The target is a DUF4242 domain-containing protein from Deinococcus.

Target sequence: MNVTRHYSDTRTAQGRVRFLIHAGRVSLKAEGPGWHHDSTHATLDEAAIFLAAVDQVPGDLYRQALDELDRQVQFDQTYSGAA

Starting nanobody, numbered sequentially along the chain: QVQLVESGGGLVQPGGSLRLSCAASGFIFSVYIINWVRQPPGKGLEWVSGINFFGGTLTYADSVEGRFTIIRDNDKKMVYLQMTSLKTEDTAVYYCAKDRLGGRDRPFSPGSFDSEGQGTQVTVSS

Folding the sequences together gives this model.
Amino acid sequence: MNVTRHYSDTRTAQGRVRFLIHAGRVSLKAEGPGWHHDSTHATLDEAAIFLAAVDQVPGDLYRQALDELDRQVQFDQTYSGAA
Amino acid sequence: QVQLVESGGGLVQPGGSLRLSCAASGFIFSVYIINWVRQPPGKGLEWVSGINFFGGTLTYADSVEGRFTIIRDNDKKMVYLQMTSLKTEDTAVYYCAKDRLGGRDRPFSPGSFDSEGQGTQVTVSS
């Protein structure tokens, strides 16, 4: 099944960062005024590492994107055994 | 909930070796600087070692450089501190700590980390 999962989607006044999962791969899409970034990675961890290296992502957007990723990780851990 | 769980401490003679472990969960482990800090008896926190999220930049306090090695395993979400040539002054409770703001070129600051563990006791005594 090749369904795209929108793992997280962070929007601020400074831009947008998305982590998408499709066919076991992670797409990182980051964009803002005058810049964009689009890459594919094997894991969420690799994609998050690459996001940290994209200097064009403003600090506030970067921190909020990490916070939303961390919330999703905590949700997965909290509810994976309870479902 | 962010968790950092330290283990591997114990009693060892001077000149001995120990390997401390830190198991992490509840955050995207790979993108944070992870540090080892220690609290000697009756003293405040002392920074020991840090490893950035790329795993390529290793930093050590002068007092432990050449004797301690920090190791990161992003797949297992583990950080290790391999300690050798231990001295009595290394006696402390050791904590692993996540940088509070993420890993983009932020140096360690004792007031800015959010350690969640109880630490692990290392005692170096003959």

All structures and effects on binding described here are computed predictions, and none has been measured in an experiment.

Would G102T/S109G make the starting nanobody a stronger or a weaker candidate? Stronger, the prediction says. The starting binder has no reliable placement on the target, while this mutant settles into one. Its Thr102 only grazes target Tyr62, Arg63 and Leu66, and its Gly109 makes no lasting contact, so the contacts hardly explain the gain. Both substitutions carry forward.

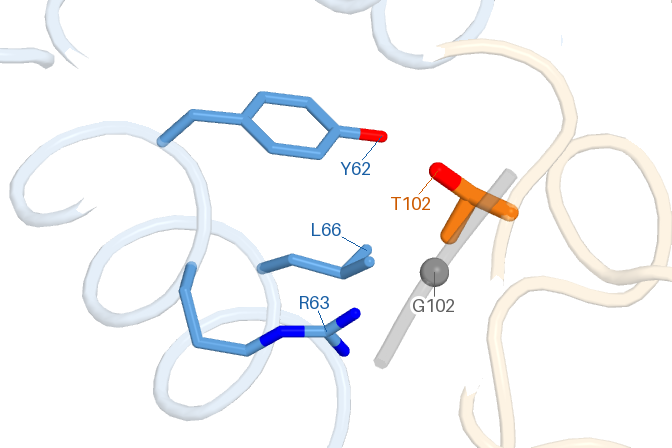
G102T beside target Tyr62, Arg63 and Leu66, with the old residue in gray, the new one in orange and the target in blue. Only one of the repeated predictions is pictured each time, with dashes for its possible hydrogen bonds; some don't hold up in repeat predictions, and the text doesn't count them.

Is the I28A/S30R/F53D mutant predicted to bind more strongly than the best design so far? No, far more weakly, and it is dropped. Beforehand, binder Ile28 rests against target Asp45, Leu69 and Val73, binder Ser30 hydrogen-bonds to Asp45, and binder Phe53 covers target Ile49 and Ala52. Afterward, no dependable binding mode remains. Shrinking one hydrophobic side chain and charging another plausibly removes too much nonpolar contact with the target's helices.

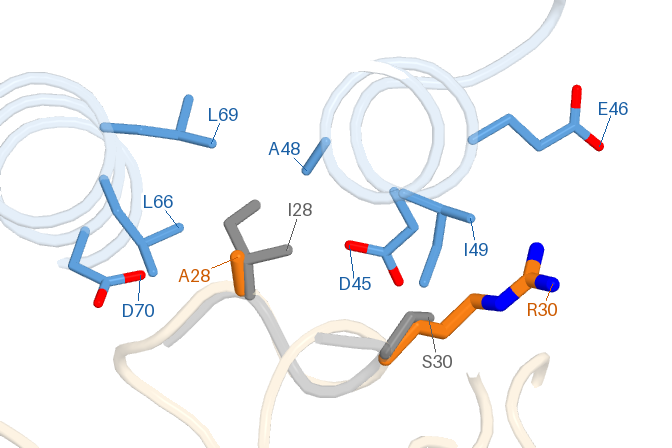
I28A and S30R, with target residues including Asp45, Ile49 and Leu69.

What should I28R/T102D/R104F do to target engagement? It is predicted to weaken it greatly, leaving no clear placement, and the mutant is set aside. Binder Arg104 normally lies against target Ala52 and Tyr62 and hydrogen-bonds to the backbone of Val57 in a target loop. A phenylalanine side chain cannot make that bond, and arginine at binder position 28 brings charge to a largely nonpolar patch. Either could be costly.

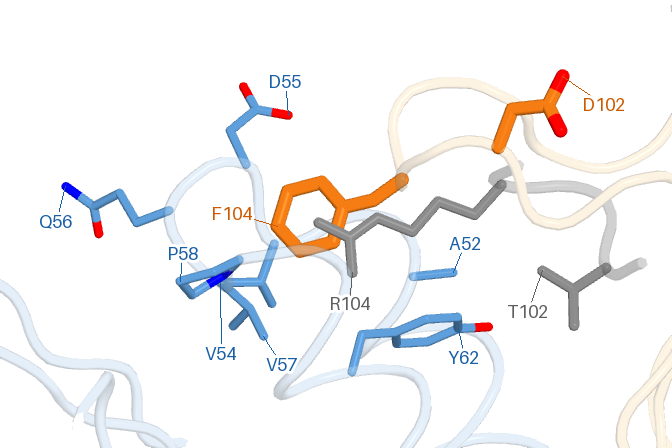
R104F and T102D, with target residues including Ala52, Val57 and Tyr62.

Would I28L/D105M give a stronger or a weaker candidate? A much weaker one, by prediction, so it is not kept. Binder Asp105 only brushes target Tyr62 and Arg63 at this stage, and leucine is about as hydrophobic as isoleucine, yet the mutant finds no settled position. Perhaps the surface around target Leu69 and Val73 needs isoleucine's particular branching, or perhaps the negative charge near Arg63 matters.

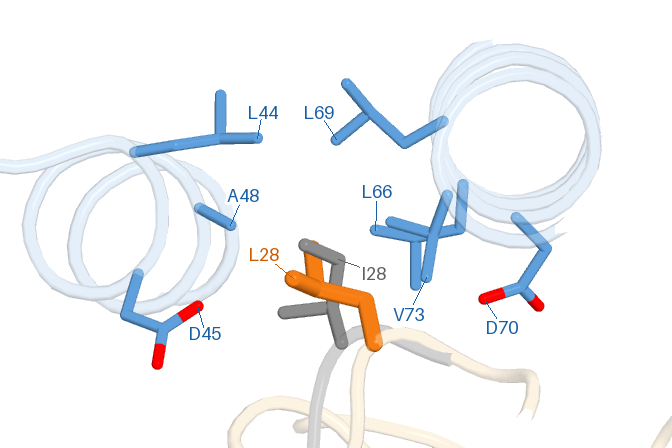
I28L among target residues including Leu44, Leu66, Leu69 and Val73.

Is F29Y/V31L/L101D/T102I expected to tighten binding? No, predicted binding falls sharply, and the mutant, which cannot be placed reliably, is discarded. Of the replaced binder residues, only Val31 is well seated, against target Ala48, Ile49 and Leu66. A longer leucine may crowd that spot, although the other substitutions could contribute.

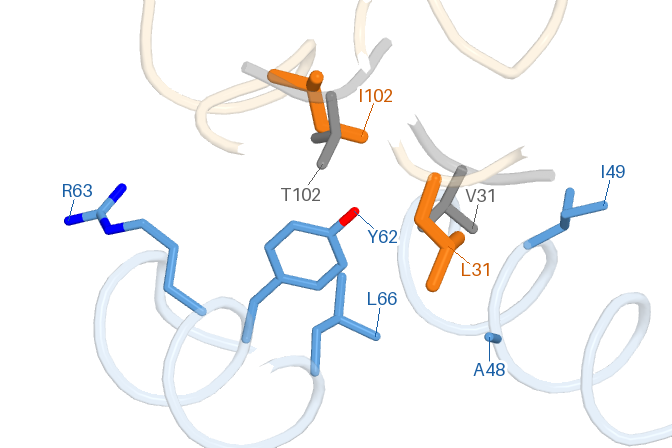
V31L and T102I, with target Ala48, Ile49, Tyr62, Arg63 and Leu66.

How would I28Y/Y32Q/F54T affect engagement? The model points to much weaker engagement with no defined complex, and the best design so far stands. Binder Tyr32 had leaned on target Leu66 and Asp70 while hydrogen-bonding to the latter, and binder Phe54 had touched target Ile49. Glutamine can hydrogen-bond but lacks the ring's broad surface, and tyrosine may be too bulky for binder position 28.

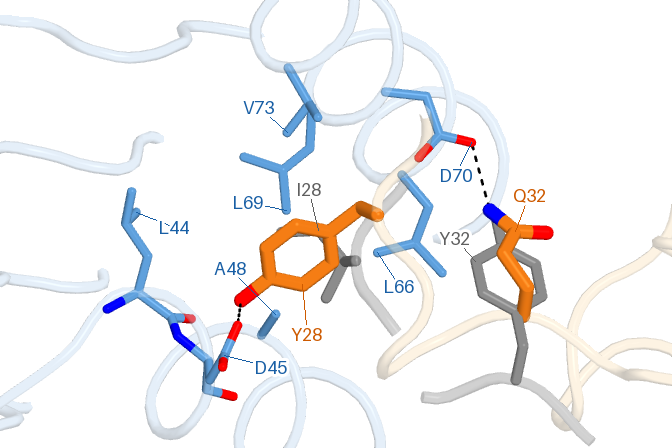
I28Y and Y32Q, with target residues including Leu66, Leu69 and Asp70.

Would I28Y/F29Y/V31L/R104W be a stronger or a weaker binder? Far weaker, the prediction suggests, and it too is dropped. Enlarging the binder's Ile28 and Val31 could overfill their sites on the target helices, while tryptophan is a poor copy of the flexible arginine that reaches the target's Val57 backbone. With no trustworthy placement to inspect, these remain inferences.

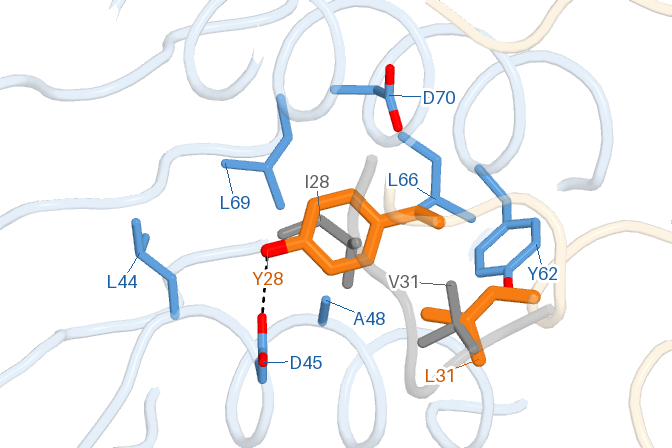
I28Y and V31L, with target residues including Asp45, Ala48, Leu66 and Leu69.

Is L58T/P110L predicted to bind more strongly? No, it appears to bind more weakly and is not kept. Neither binder position holds a steady contact before or after, so the contacts offer no explanation. Losing proline's rigidity might alter the long binder loop that carries Arg104.

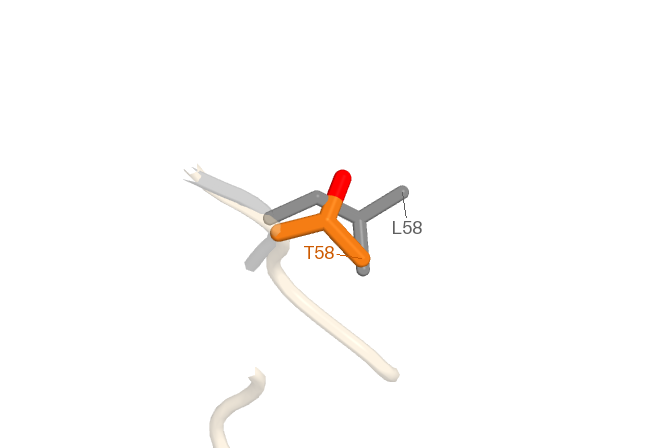
L58T, with no target residue near enough to show.

What is the likely consequence of I28E/F29H/F54V? Much weaker predicted engagement and no convincing binding mode, so nothing carries forward. Glutamate at binder position 28 would put a negative charge near target Asp45 and Asp70 and give up hydrophobic contact with Leu69 and Val73. That is a plausible cause, though the binder also loses Phe29, which skimmed Asp45, and Phe54, which met target Ile49.

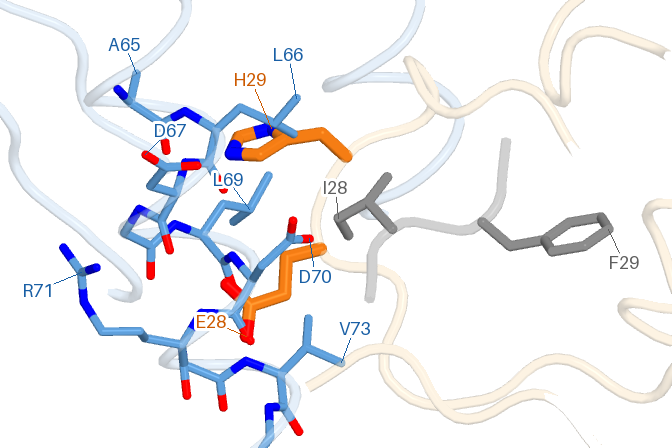
I28E and F29H laid onto the earlier design's pose, with target residues including Leu69, Asp70 and Val73.

Would S30P/I34M/F54D/G103A make a stronger or a weaker candidate? Stronger, according to the model, and it becomes the best design so far. Binder Pro30 gives up serine's hydrogen bonding to target Asp45 but still sits against Asp45 and Ile49. In the binder, Met34 and Asp54 make no lasting contact, and Ala103 just reaches target Ala52.

The contacts also shift nearby. Binder Ile28 and Thr102 now press on target Leu66, while Ile28 leaves Asp45 and binder Phe53 leaves Ile49. Proline may stiffen its loop in a useful shape, but no single substitution can take the credit. The serine hydrogen bonds and the Phe54 ring both look dispensable here.

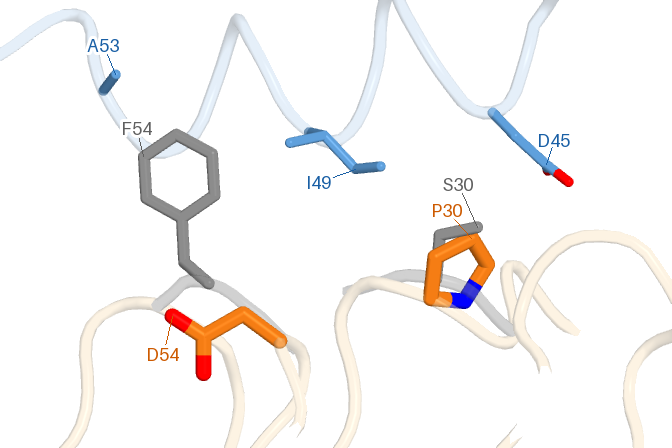
S30P and F54D, with target Asp45, Ile49 and Ala53.

Does F27T/P30Q/V31T improve predicted binding? No, it weakens it severely, and the mutant is discarded without a stable placement. Threonine is close to valine in size but brings a hydroxyl to the nonpolar patch of target Ala48, Ile49 and Leu66. The binder also loses the rigid Pro30 and the light touch of Phe27 on target Asp70 and Val73, so the cause may be shared.

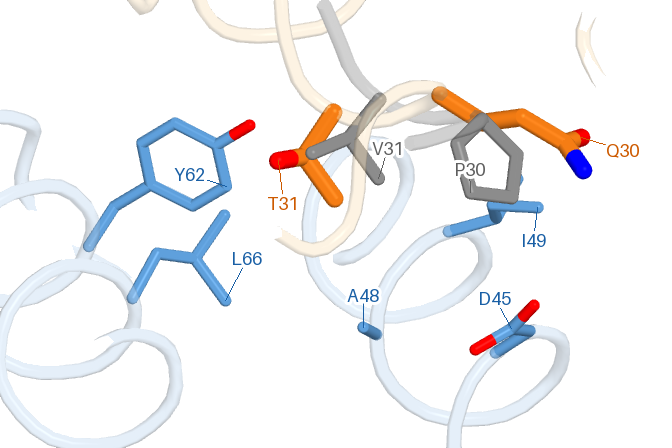
V31T and P30Q, with target residues including Asp45, Ala48, Ile49 and Leu66.

What would F53W/L58T/R100S do to engagement? It is predicted to strengthen it, and all three substitutions carry forward. Binder position 100 hydrogen-bonds to target Arg63 through its backbone, so serine keeps that bond. Binder positions 53 and 58 show no steady contact on either side of this comparison. Removing a positive charge near Arg63 might help, but the contacts themselves do not explain the gain.

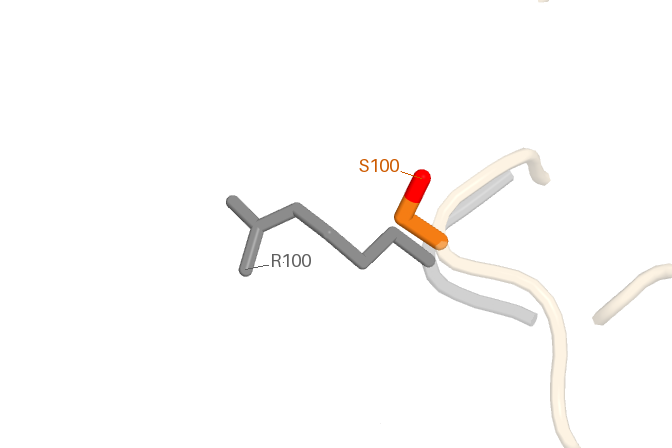
R100S, with no target residue close enough to be drawn.

Would D105E/P110L be a stronger or a weaker candidate? Much weaker in the prediction, so it is left behind. Binder Asp105 by now forms a salt bridge with target Arg63, and glutamate preserves it, while binder position 110 stays off the interface. The contacts leave the loss unexplained. Glutamate's extra length may strain the loop, or proline may be needed to shape it, as P110L also appeared in an earlier losing mutant.

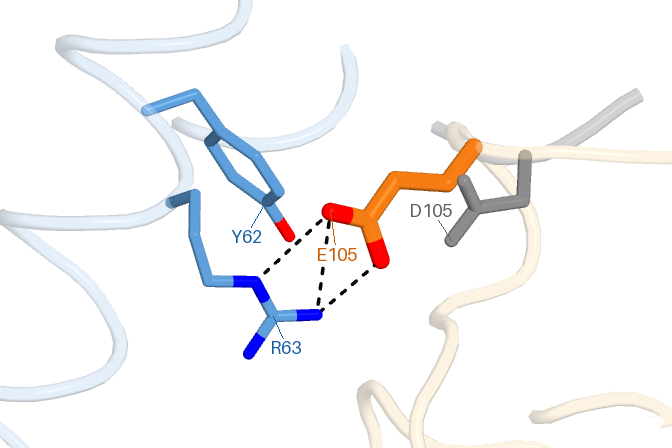
D105E beside target Tyr62 and Arg63.

Is F27H/R104M expected to bind more tightly? No, it is modeled as far weaker, with no reliable placement, and is dropped. Binder Phe27 was only a marginal contact, whereas Arg104 lay against target Ala52 and Tyr62 and hydrogen-bonded to the backbones of Ala52 and Val57. Methionine keeps a long side chain but has no donor groups on it, making R104M the likelier cause.

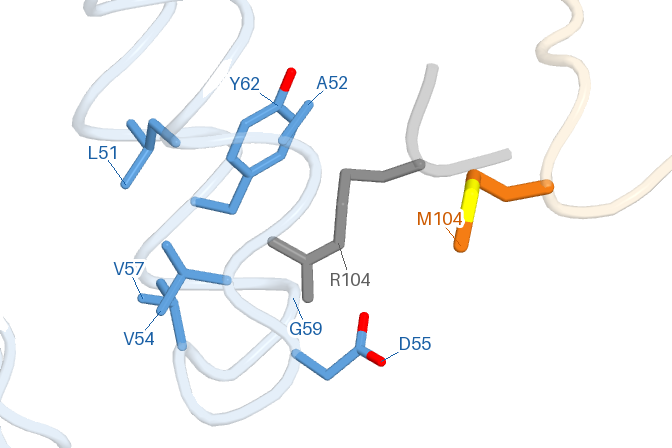
R104M laid onto the earlier design's pose, with target residues including Ala52, Val57 and Tyr62.

How should I33A/L101H/F113I change engagement? The prediction is stronger engagement, and this mutant becomes the best design so far. None of these binder positions steadily touches the target, before or after. However, binder Arg104 gains hydrogen bonds to the backbones of target Val54 and Asp55 and now nestles against Val57. The substitutions may act indirectly, letting the arginine seat more fully.

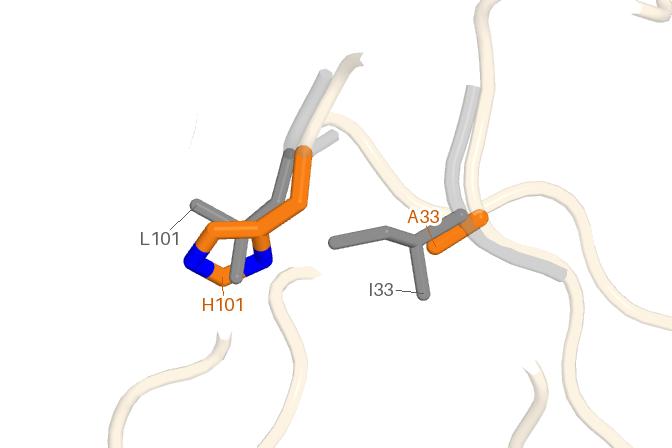
L101H and I33A, with no target residue within drawing range.

Would A103R/R104N yield a stronger or a weaker binder? A far weaker one is predicted, and it is not kept. The binder's new Arg103 takes over contact with target Ala52 and Tyr62, and its Thr102 gains contact with target Leu66. But binder Asn104 makes no lasting contact, and the hydrogen bonds to the target loop vanish. Arginine apparently needs to sit at position 104 to reach that backbone.

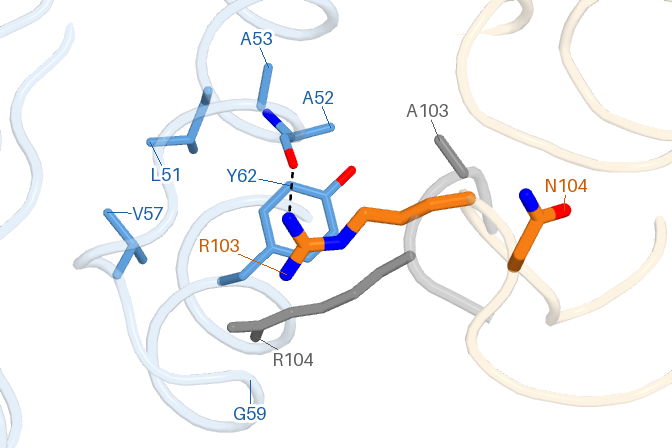
R104N and A103R, with the old binder laid onto the new pose near target residues including Ala52, Val57 and Tyr62.

Is P30A/D105G/S112T predicted to bind more strongly? No, far more weakly, and it is set aside. Binder Ala30 still meets target Asp45 and Ile49, and binder position 112 remains out of contact. Binder Gly105, however, loses the salt bridge to target Arg63 and may loosen its loop. That seems the likeliest cost, and a gained contact between binder Thr102 and target Leu66 does not rescue the mutant.

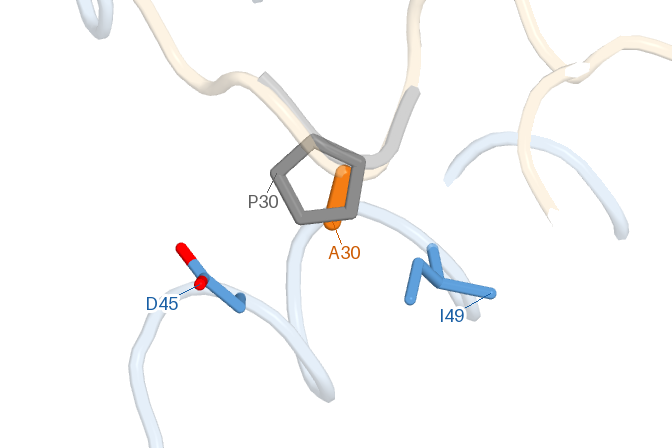
P30A beside target Asp45 and Ile49.

The best design overall combines G102T/S109G, S30P/I34M/F54D/G103A, F53W/L58T/R100S and I33A/L101H/F113I. It is predicted to be a far better candidate than the starting nanobody, with a confidently modeled interface.

Final sequence: QVQLVESGGGLVQPGGSLRLSCAASGFIFPVYAMNWVRQPPGKGLEWVSGINWDGGTTTYADSVEGRFTIIRDNDKKMVYLQMTSLKTEDTAVYYCAKDSHTARDRPFGPGSIDSEGQGTQVTVSS

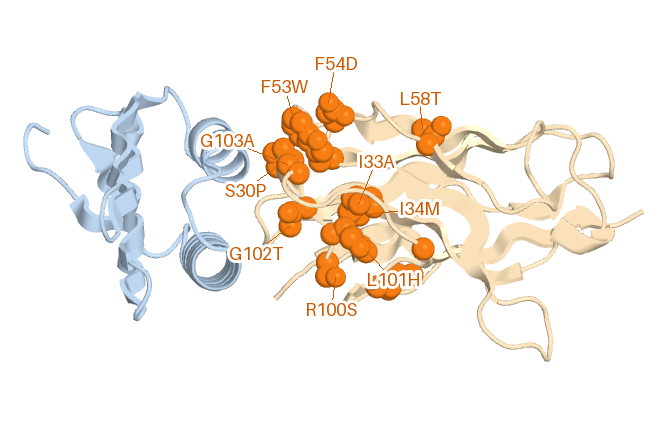
The final complex, with the target in pale blue, the binder in pale orange and side chains that differ from the start as orange spheres.

Against this target's helices, the predictions favor compact hydrophobic side chains. Binder Ile28 fits against target Leu44, Leu66, Leu69 and Val73, binder Val31 against target Ala48, Ile49 and Leu66, and binder Pro30 against target Asp45 and Ile49. Aromatic rings add to this patch: binder Tyr32 covers Leu66 and hydrogen-bonds to target Asp70, and in the final model binder Trp53 rests on Ile49.

Around that patch, they favor well-placed polar groups. Binder Arg104 bonds to the backbone of target Val54, Asp55 and Val57, while binder Asp105 and Lys77 form salt bridges with target Arg63 and Asp45, respectively. The binder's backbone contributes too, linking Gly26 to target Gln74 and Gln77, Ile28 to Asp70, and Ser100 to Arg63.

The predictions argue against resizing or adding polarity at binder positions 28 and 31, and against replacing Tyr32, Arg104, Asp105 or Pro110, though each was only changed alongside other residues. The favored designs keep these residues and vary the positions around them, many of which hardly meet the target at all.